# Designing a minibinder for a TrmB-family regulator

The target is a TrmB N-terminal domain-containing transcription regulator from Thermoplasmata: MFTWIFGENPFVKVLDFMTDHLDYDYSVSDIAEYSEVSRPSVYRVLPALLEKGIIAKTREVGNSTMYKLDTGNSVVRQMLKFDFELSRLIAESEKVPQATVQKTSAKKNARPQTRHSGVATFS

The starting binder has 63 residues: SYERSRERAIEALLNLLRAMKENGFLPTAEMLRNPQRRFGVLKEVAAIFDMSEEEALRIIRAQ

Backbone model:
């Protein structure tokens, strides 16, 4: 959703993923896979996201640090509010001829499927 | 209603852009100057808000 307005750069792609899946924490590998950016790119944007308080470290799992959207941050709150209002508008616009169906509302708070990096699917 | 939801969504977008600018957050009007990022998917935003793509871009860039 945010990539539509703000562009397809790693920074915005990571934000778009995190706001669509706000209830869970994710490793760098998870973020890279689901945001469709390289791991080096995720490592490049993480410091700014942490410094601005957009994301926060939650825990360590093995050698992996986990990160989650910080819903207490004012920018994050505005991102979530916009995403909610836009999703509601799309739902009320039943005859909108667009490819961006209401797929975001049902998946927003669900943990993404643990697909294995685009290799053979487990199903 | 649709009209009320449209106004709320536009207001929410403007509030987001303002918060981003005030916090020095990168997604700004400058990023929206990249035409390859805005054409296909920005059309959907313009259609949702019932405005031209140029007007949608001007609103976003004005923040």
């Amino acid at each position: 959703m945010f990539t539509w307005i703000f562009g397809e750069n790693p920074f915005v792609k990571v934000l778009d993923f995190m706001t669509d899946h706000l209830d869970y924490d994710y490793s760098v590998s998870d973020i890279a896979e689901y945001s469709e950016v390289s791991r080096p790119s995720v490592y490049r944007v993480l410091p700014a996201l942490l410094e601005k308080g957009i994301i926060a470290k939650t825990r360590e799992v093995g050698n992996s640090t986990m990160y989650k959207l910080d819903t207490g941050n004012s920018v994050v709150r505005q991102m979530l509010k916009f995403d909610f209002e836009l999703s509601r508008l799309i739902a009320e616009s039943e005859k909108v001829p667009q490819a961006t169906v209401q797929k975001t509302s049902a998946k927003k708070n669900a943990r993404p499927q643990t697909r294995h990096s685009g290799v053979a699917t487990f199903s | 209603s649709y009209e009320r939801s449209r106004e709320r969504a536009i207001e929410a977008l403007l509030n987001l852009l303002r918060a981003m600018k005030e916090n020095g957050f990168l997604p700004t009007a400058e990023m929206l100057r990249n035409p390859q990022r805005r054409f296909g998917v920005l059309k959907e935003v313009a259609a949702i808000f019932d405005m031209s793509e140029e007007e949608a871009l001007r609103i976003i860039r004005a923040q």

The site is mostly helical and hydrophobic. It includes target W4, I5, F6 and F11 near the N-terminus and a stretch from V75 to S93, where F82 and L89 lie among charged side chains. All structures and binding changes here come from computer prediction, with nothing measured at the bench.

Each mutant is compared with the parent sequence, the best design so far. Replacements always refer to the binder.

## 1. S5A/E44N

Problem: What does S5A/E44N do?

Solution: Predicted affinity increases. In binder helix 3, E44 only grazes target W4, whereas N44 packs against target W4 and I5 and hydrogen-bonds to their backbone. Its amide can donate hydrogen bonds, unlike a carboxylate, which may explain the gain. In helix 1, A5 trades serine's hydrogen bond to target E92 for packing. This mutant becomes the parent sequence.

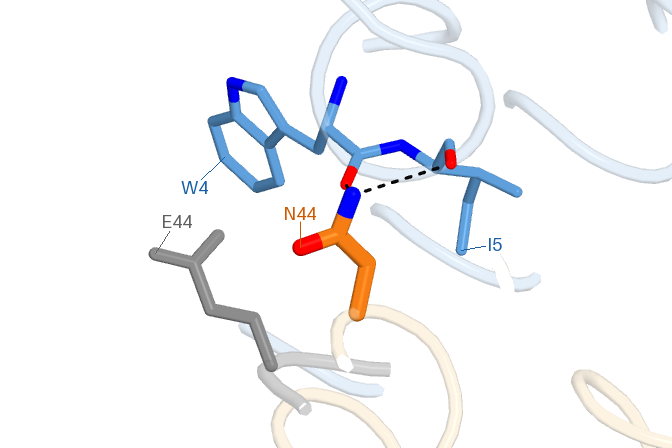
E44N beside target W4 and I5, with the old side chain gray (overlaid on the new pose), the new one orange and target residues blue. Here and below, any dashes link polar atoms that lie close in one sampled model; some don't hold up in repeat predictions, and the text doesn't count them.

## 2. R6S/R8K

Problem: How does R6S/R8K, in helix 1, fare?

Solution: It is predicted to destabilize the complex greatly. Binder K8 still lies against target E85, without arginine's close approach to the like-charged target R88. Position 6 skims target L89 either way. These contacts leave the loss unexplained.

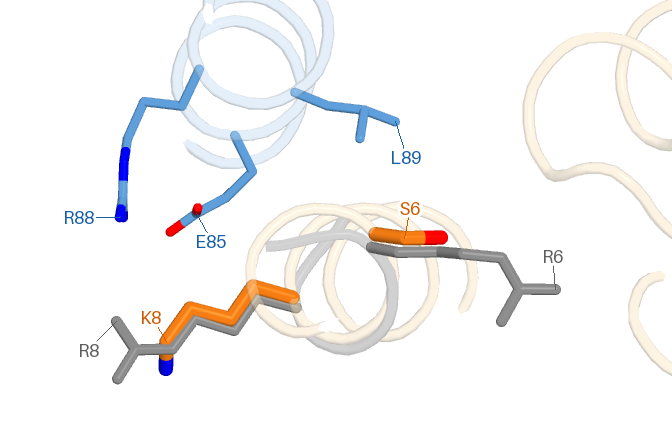
R8K and R6S with target E85, R88 and L89.

## 3. R8Y/A9F

Problem: What follows from R8Y/A9F?

Solution: Predicted affinity decreases sharply. Binder Y8 leaves target E85 for R88, and F9 adds target F82 and L86 to alanine's contacts. However, binder A12, P27 and V45 each lose a contact, suggesting that added bulk displaces the binder.

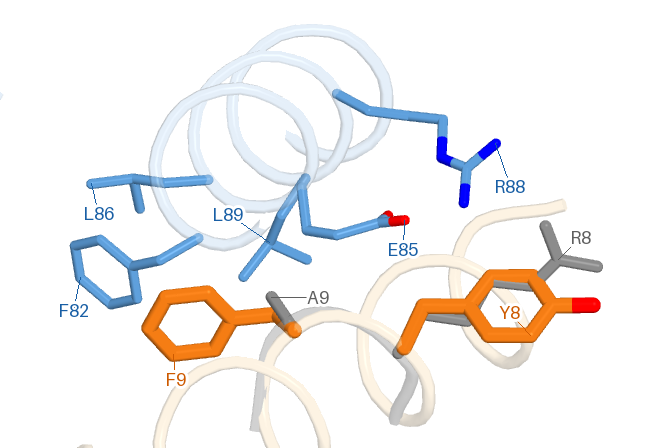
A9F and R8Y with target F82, E85, L86, R88 and L89.

## 4. R6K/I48S/F49M

Problem: Does R6K/I48S/F49M help or hurt?

Solution: It is expected to hurt. Binder I48 rests on target W4 and I5, which the small, polar S48 hardly reaches, so lost hydrophobic packing is a plausible cause. M49 keeps target L89 and adds F82, while position 6 stays peripheral.

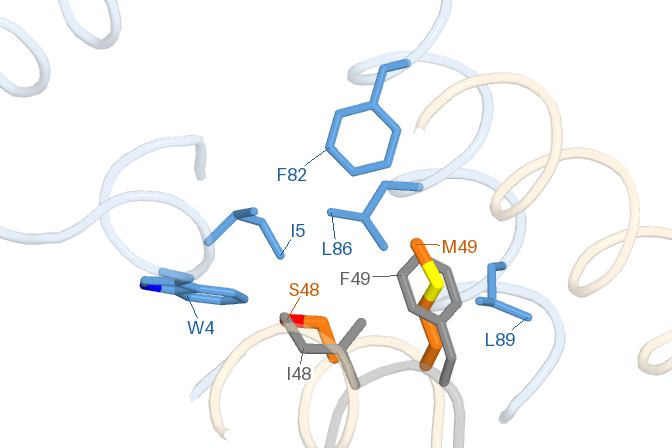
F49M and I48S with target W4, I5, F82, L86 and L89.

## 5. S1K/R6A/A12Q

Problem: What happens with S1K/R6A/A12Q?

Solution: Predicted affinity falls steeply, and the binder has no reliable placement. In the parent sequence, A12 nestles against target K81, F82 and E85. Glutamine may be too large there, though the three replacements cannot be separated.

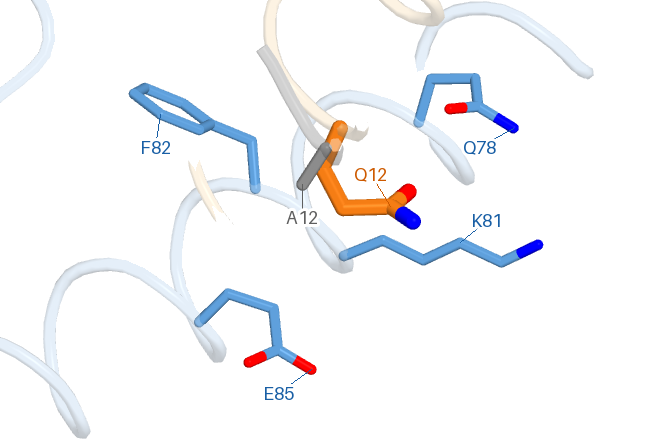
A12Q with target Q78, K81, F82 and E85.

## 6. A12H/F49M

Problem: How does A12H/F49M compare?

Solution: It is predicted to destabilize the complex. Binder H12 keeps alanine's partners, but nearby A9 loses target E85, perhaps because the ring needs more room. Position 49 shifts from target L89 to F82.

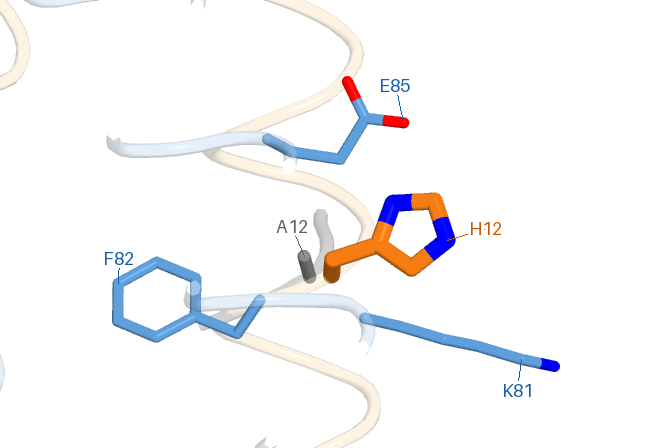
A12H with target K81, F82 and E85.

## 7. N23A/T28F/V41I

Problem: What does N23A/T28F/V41I change?

Solution: It is predicted to stabilize the complex. In binder helix 2, F28 packs on target F6, where threonine had no consistent partner. A23 gives up target V75 but makes a backbone hydrogen bond to target K52. I41 keeps target F6 and loses I5, while binder F25 and P27 gain target A48. Aromatic packing may contribute, but no replacement is isolated. All three enter the parent sequence.

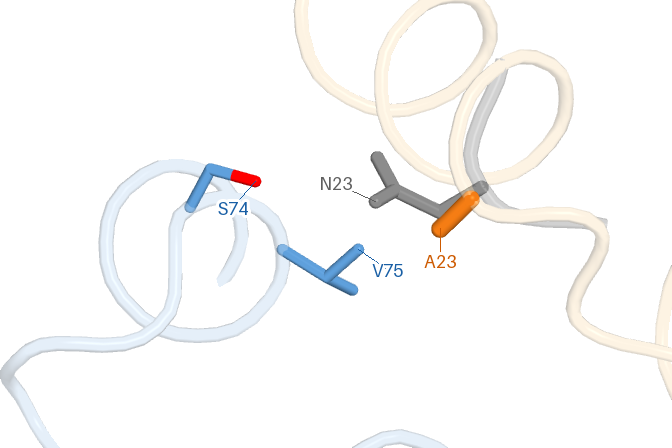
N23A with target S74 and V75.

## 8. R8Y/N15G

Problem: What is the effect of R8Y/N15G?

Solution: Predicted affinity is essentially unchanged, so the parent sequence stays. Binder Y8 lies against target E85 and R88, and position 15 still only brushes target Q78. Tolerance of R8Y here points toward A9F as the problem in mutant 3.

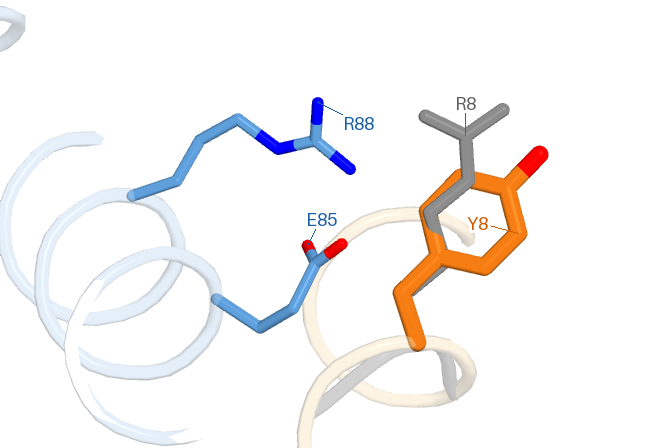
R8Y with target E85 and R88.

## 9. F28T/N44E

Problem: What if F28T/N44E restores two starting residues?

Solution: This is expected to hurt badly. Binder T28 scarcely reaches target F6, and E44 loses both the backbone hydrogen bonds and its packing on target I5. At least one of the reverted residues appears important.

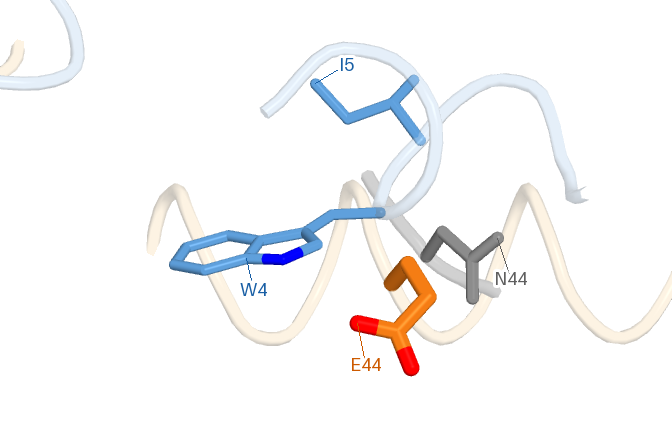
N44E with target W4 and I5.

## 10. S1N/N44W

Problem: How does S1N/N44W perform?

Solution: Predicted affinity decreases. Binder W44 covers target W4, I5 and L86 but makes no backbone hydrogen bonds, and the extra hydrophobic surface seemingly cannot compensate. Binder F25 and P27 also lose contacts, while position 1 stays marginal.

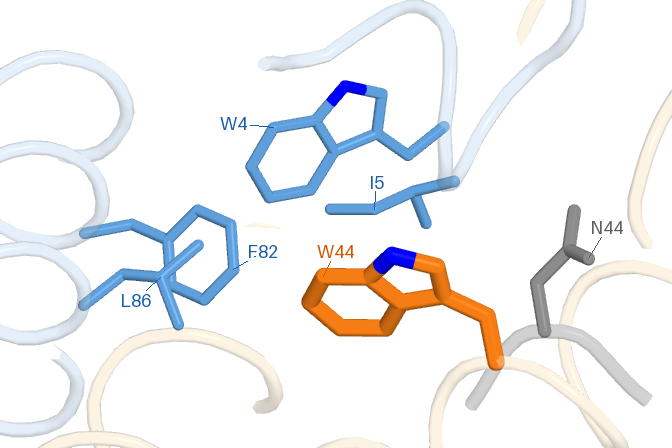
N44W with target W4, I5, F82 and L86.

## 11. R8S/F49L

Problem: Does R8S/F49L make a difference?

Solution: The predicted effect is neutral, and neither replacement is kept. Binder S8 loosens from target E85. L49 merely skims target L86 and L89, where phenylalanine packed on both and on F82. These particular side-chain contacts seem dispensable.

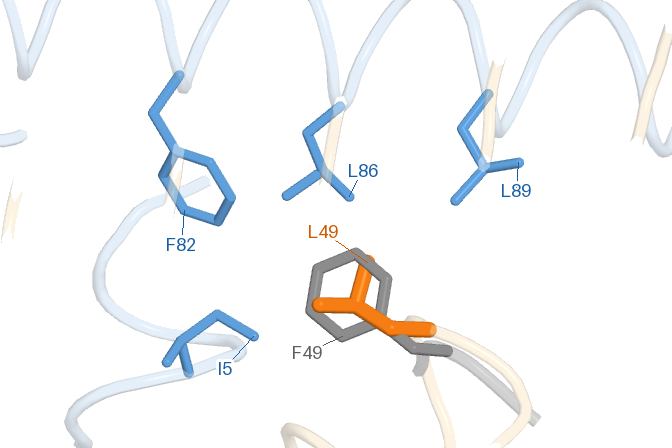
F49L with target I5, F82, L86 and L89.

## 12. A9L/N44K/F49I

Problem: What results from A9L/N44K/F49I?

Solution: It is predicted to destabilize the complex strongly. Binder L9 gains target F82 and L86 but loses L89, K44 hydrogen-bonds to target W4 but no longer I5, and I49 retains only target L89. Binder R8 forms a salt bridge with target E85, to no avail. Crowding at position 9 is again a possibility.

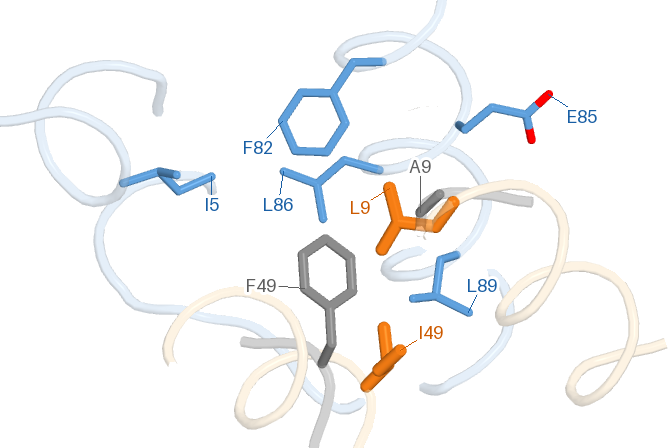
A9L and F49I with target I5, F82, E85, L86 and L89.

## 13. L16Q/N44F

Problem: What does L16Q/N44F do?

Solution: Predicted affinity drops sharply, with no dependable binding geometry. Binder L16, in helix 1, normally sits against target Q78, M79 and F82, a largely nonpolar setting that probably disfavors glutamine. Phenylalanine also lacks N44's hydrogen-bonding amide.

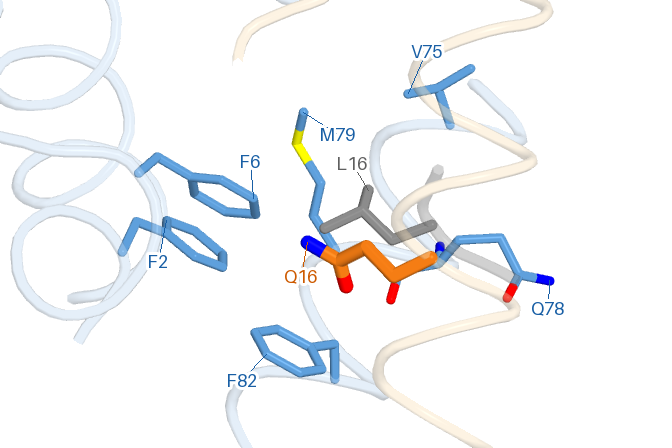
L16Q with target F2, F6, V75, Q78, M79 and F82.

## 14. R6N/N44F

Problem: And R6N/N44F?

Solution: It is expected to hurt greatly. Binder F44 packs only on target W4, without backbone hydrogen bonds, and binder F25 and P27 lose contacts. Position 6 remains peripheral. Since N44F appears here too, mutant 13's loss cannot be assigned to L16Q alone.

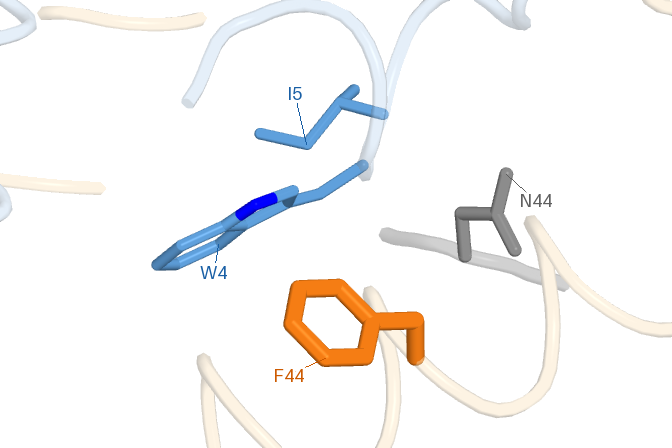
N44F with target W4 and I5.

## 15. R6F/A19S

Problem: How does R6F/A19S affect the complex?

Solution: Strong destabilization is predicted. Binder S19 keeps target Q78 but loses V75, whose nonpolar side chain may suit alanine better. Position 6 still only grazes target L89, yet every mutant replacing binder R6 has fared worse, suggesting a role these contacts do not reveal.

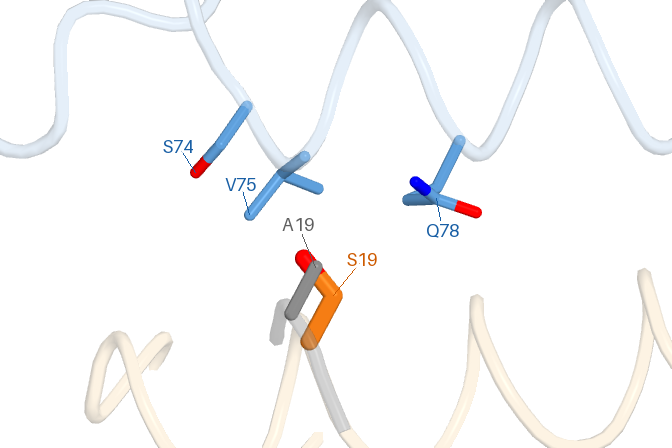
A19S with target S74, V75 and Q78.

## 16. A12H/L13V

Problem: What comes of A12H/L13V?

Solution: Predicted affinity decreases greatly. Both positions keep their partners, including target F82, but binder F49 loses that ring and A9 again loses target E85. Histidine may crowd the interface, and valine is less favorable in a helix than leucine.

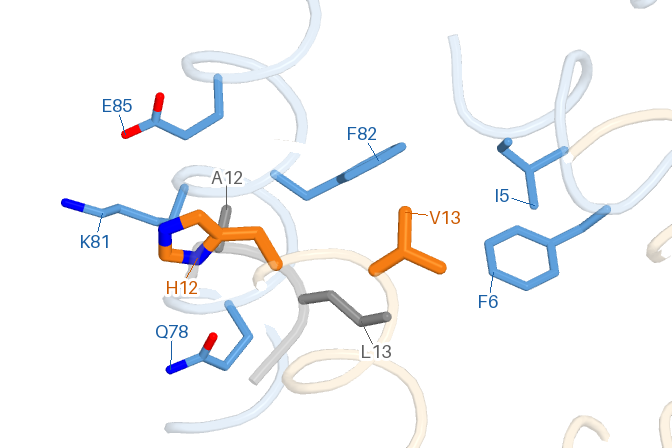
A12H and L13V with target I5, F6, Q78, K81, F82 and E85.

## 17. M20L/V45I

Problem: What is the outcome of M20L/V45I?

Solution: It is expected to help. In binder helix 1, L20 packs on target V75, which methionine only brushed. In helix 3, I45 keeps target I5 while adding a carbon. A closer hydrophobic fit at either position could explain the gain. Both join the parent sequence.

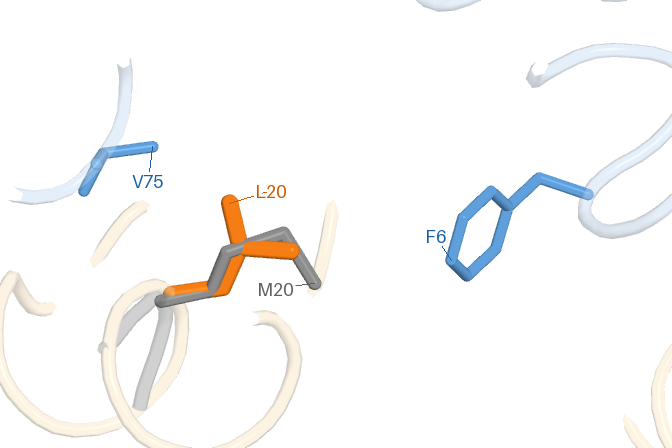
M20L with target F6 and V75.

## 18. L14K/I48V

Problem: How does L14K/I48V fare?

Solution: Predicted affinity holds about level, and the parent sequence is retained. Binder position 14 makes no lasting target contact with either residue. V48 loses target W4 but keeps I5, which may be enough.

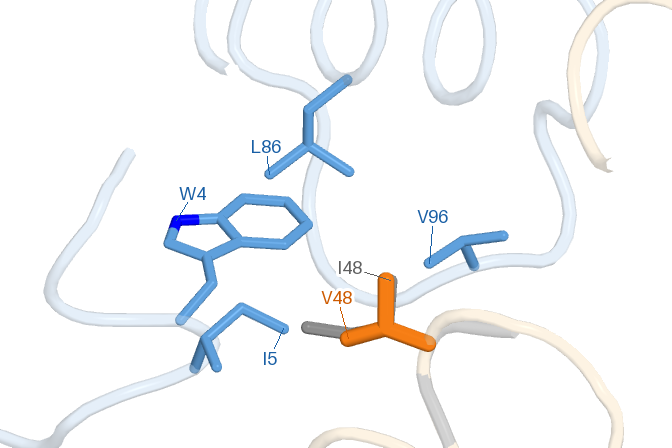
I48V with target W4, I5, L86 and V96.

## The resulting design

Mutant 17 is the best overall, carrying S5A/M20L/N23A/T28F/V41I/E44N/V45I. Its interface is modelled with confidence, and its predicted affinity is far above the starting binder's.

Its sequence is: SYERARERAIEALLNLLRALKEAGFLPFAEMLRNPQRRFGILKNIAAIFDMSEEEALRIIRAQ

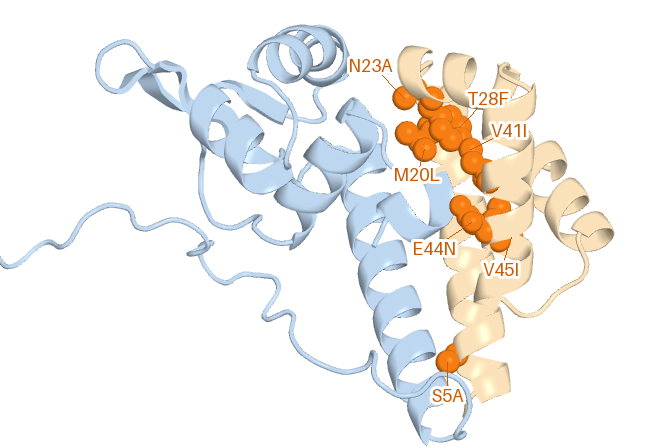
The final complex, with the target pale blue, the binder pale orange and side chains that differ from the start as orange spheres.

## What this target wants

The predictions favor a close hydrophobic fit with well-placed hydrogen bonds. Because every mutant combines replacements, the preferences at single positions are inferences.

Along binder helix 1, they favor alanine at 5, 9, 12 and 19 and leucine at 13, 16 and 20, facing the target helix that bears V75, F82 and L89. Binder F25 and P27 cover target F11 and A48, while F28 and I41 meet target F6. At binder 44, asparagine is preferred, hydrogen-bonding to the backbone of target W4 and I5, with aliphatic residues at 45 and 48 packing alongside.

Binder positions 8, 14 and 15 appear tolerant, and 49 accepts leucine as well as phenylalanine. The predictions argue against enlarging 9 or 12, putting polar side chains at 16, 19 or 48, using aromatic or charged residues at 44, and replacing R6, despite its slight contact with the target.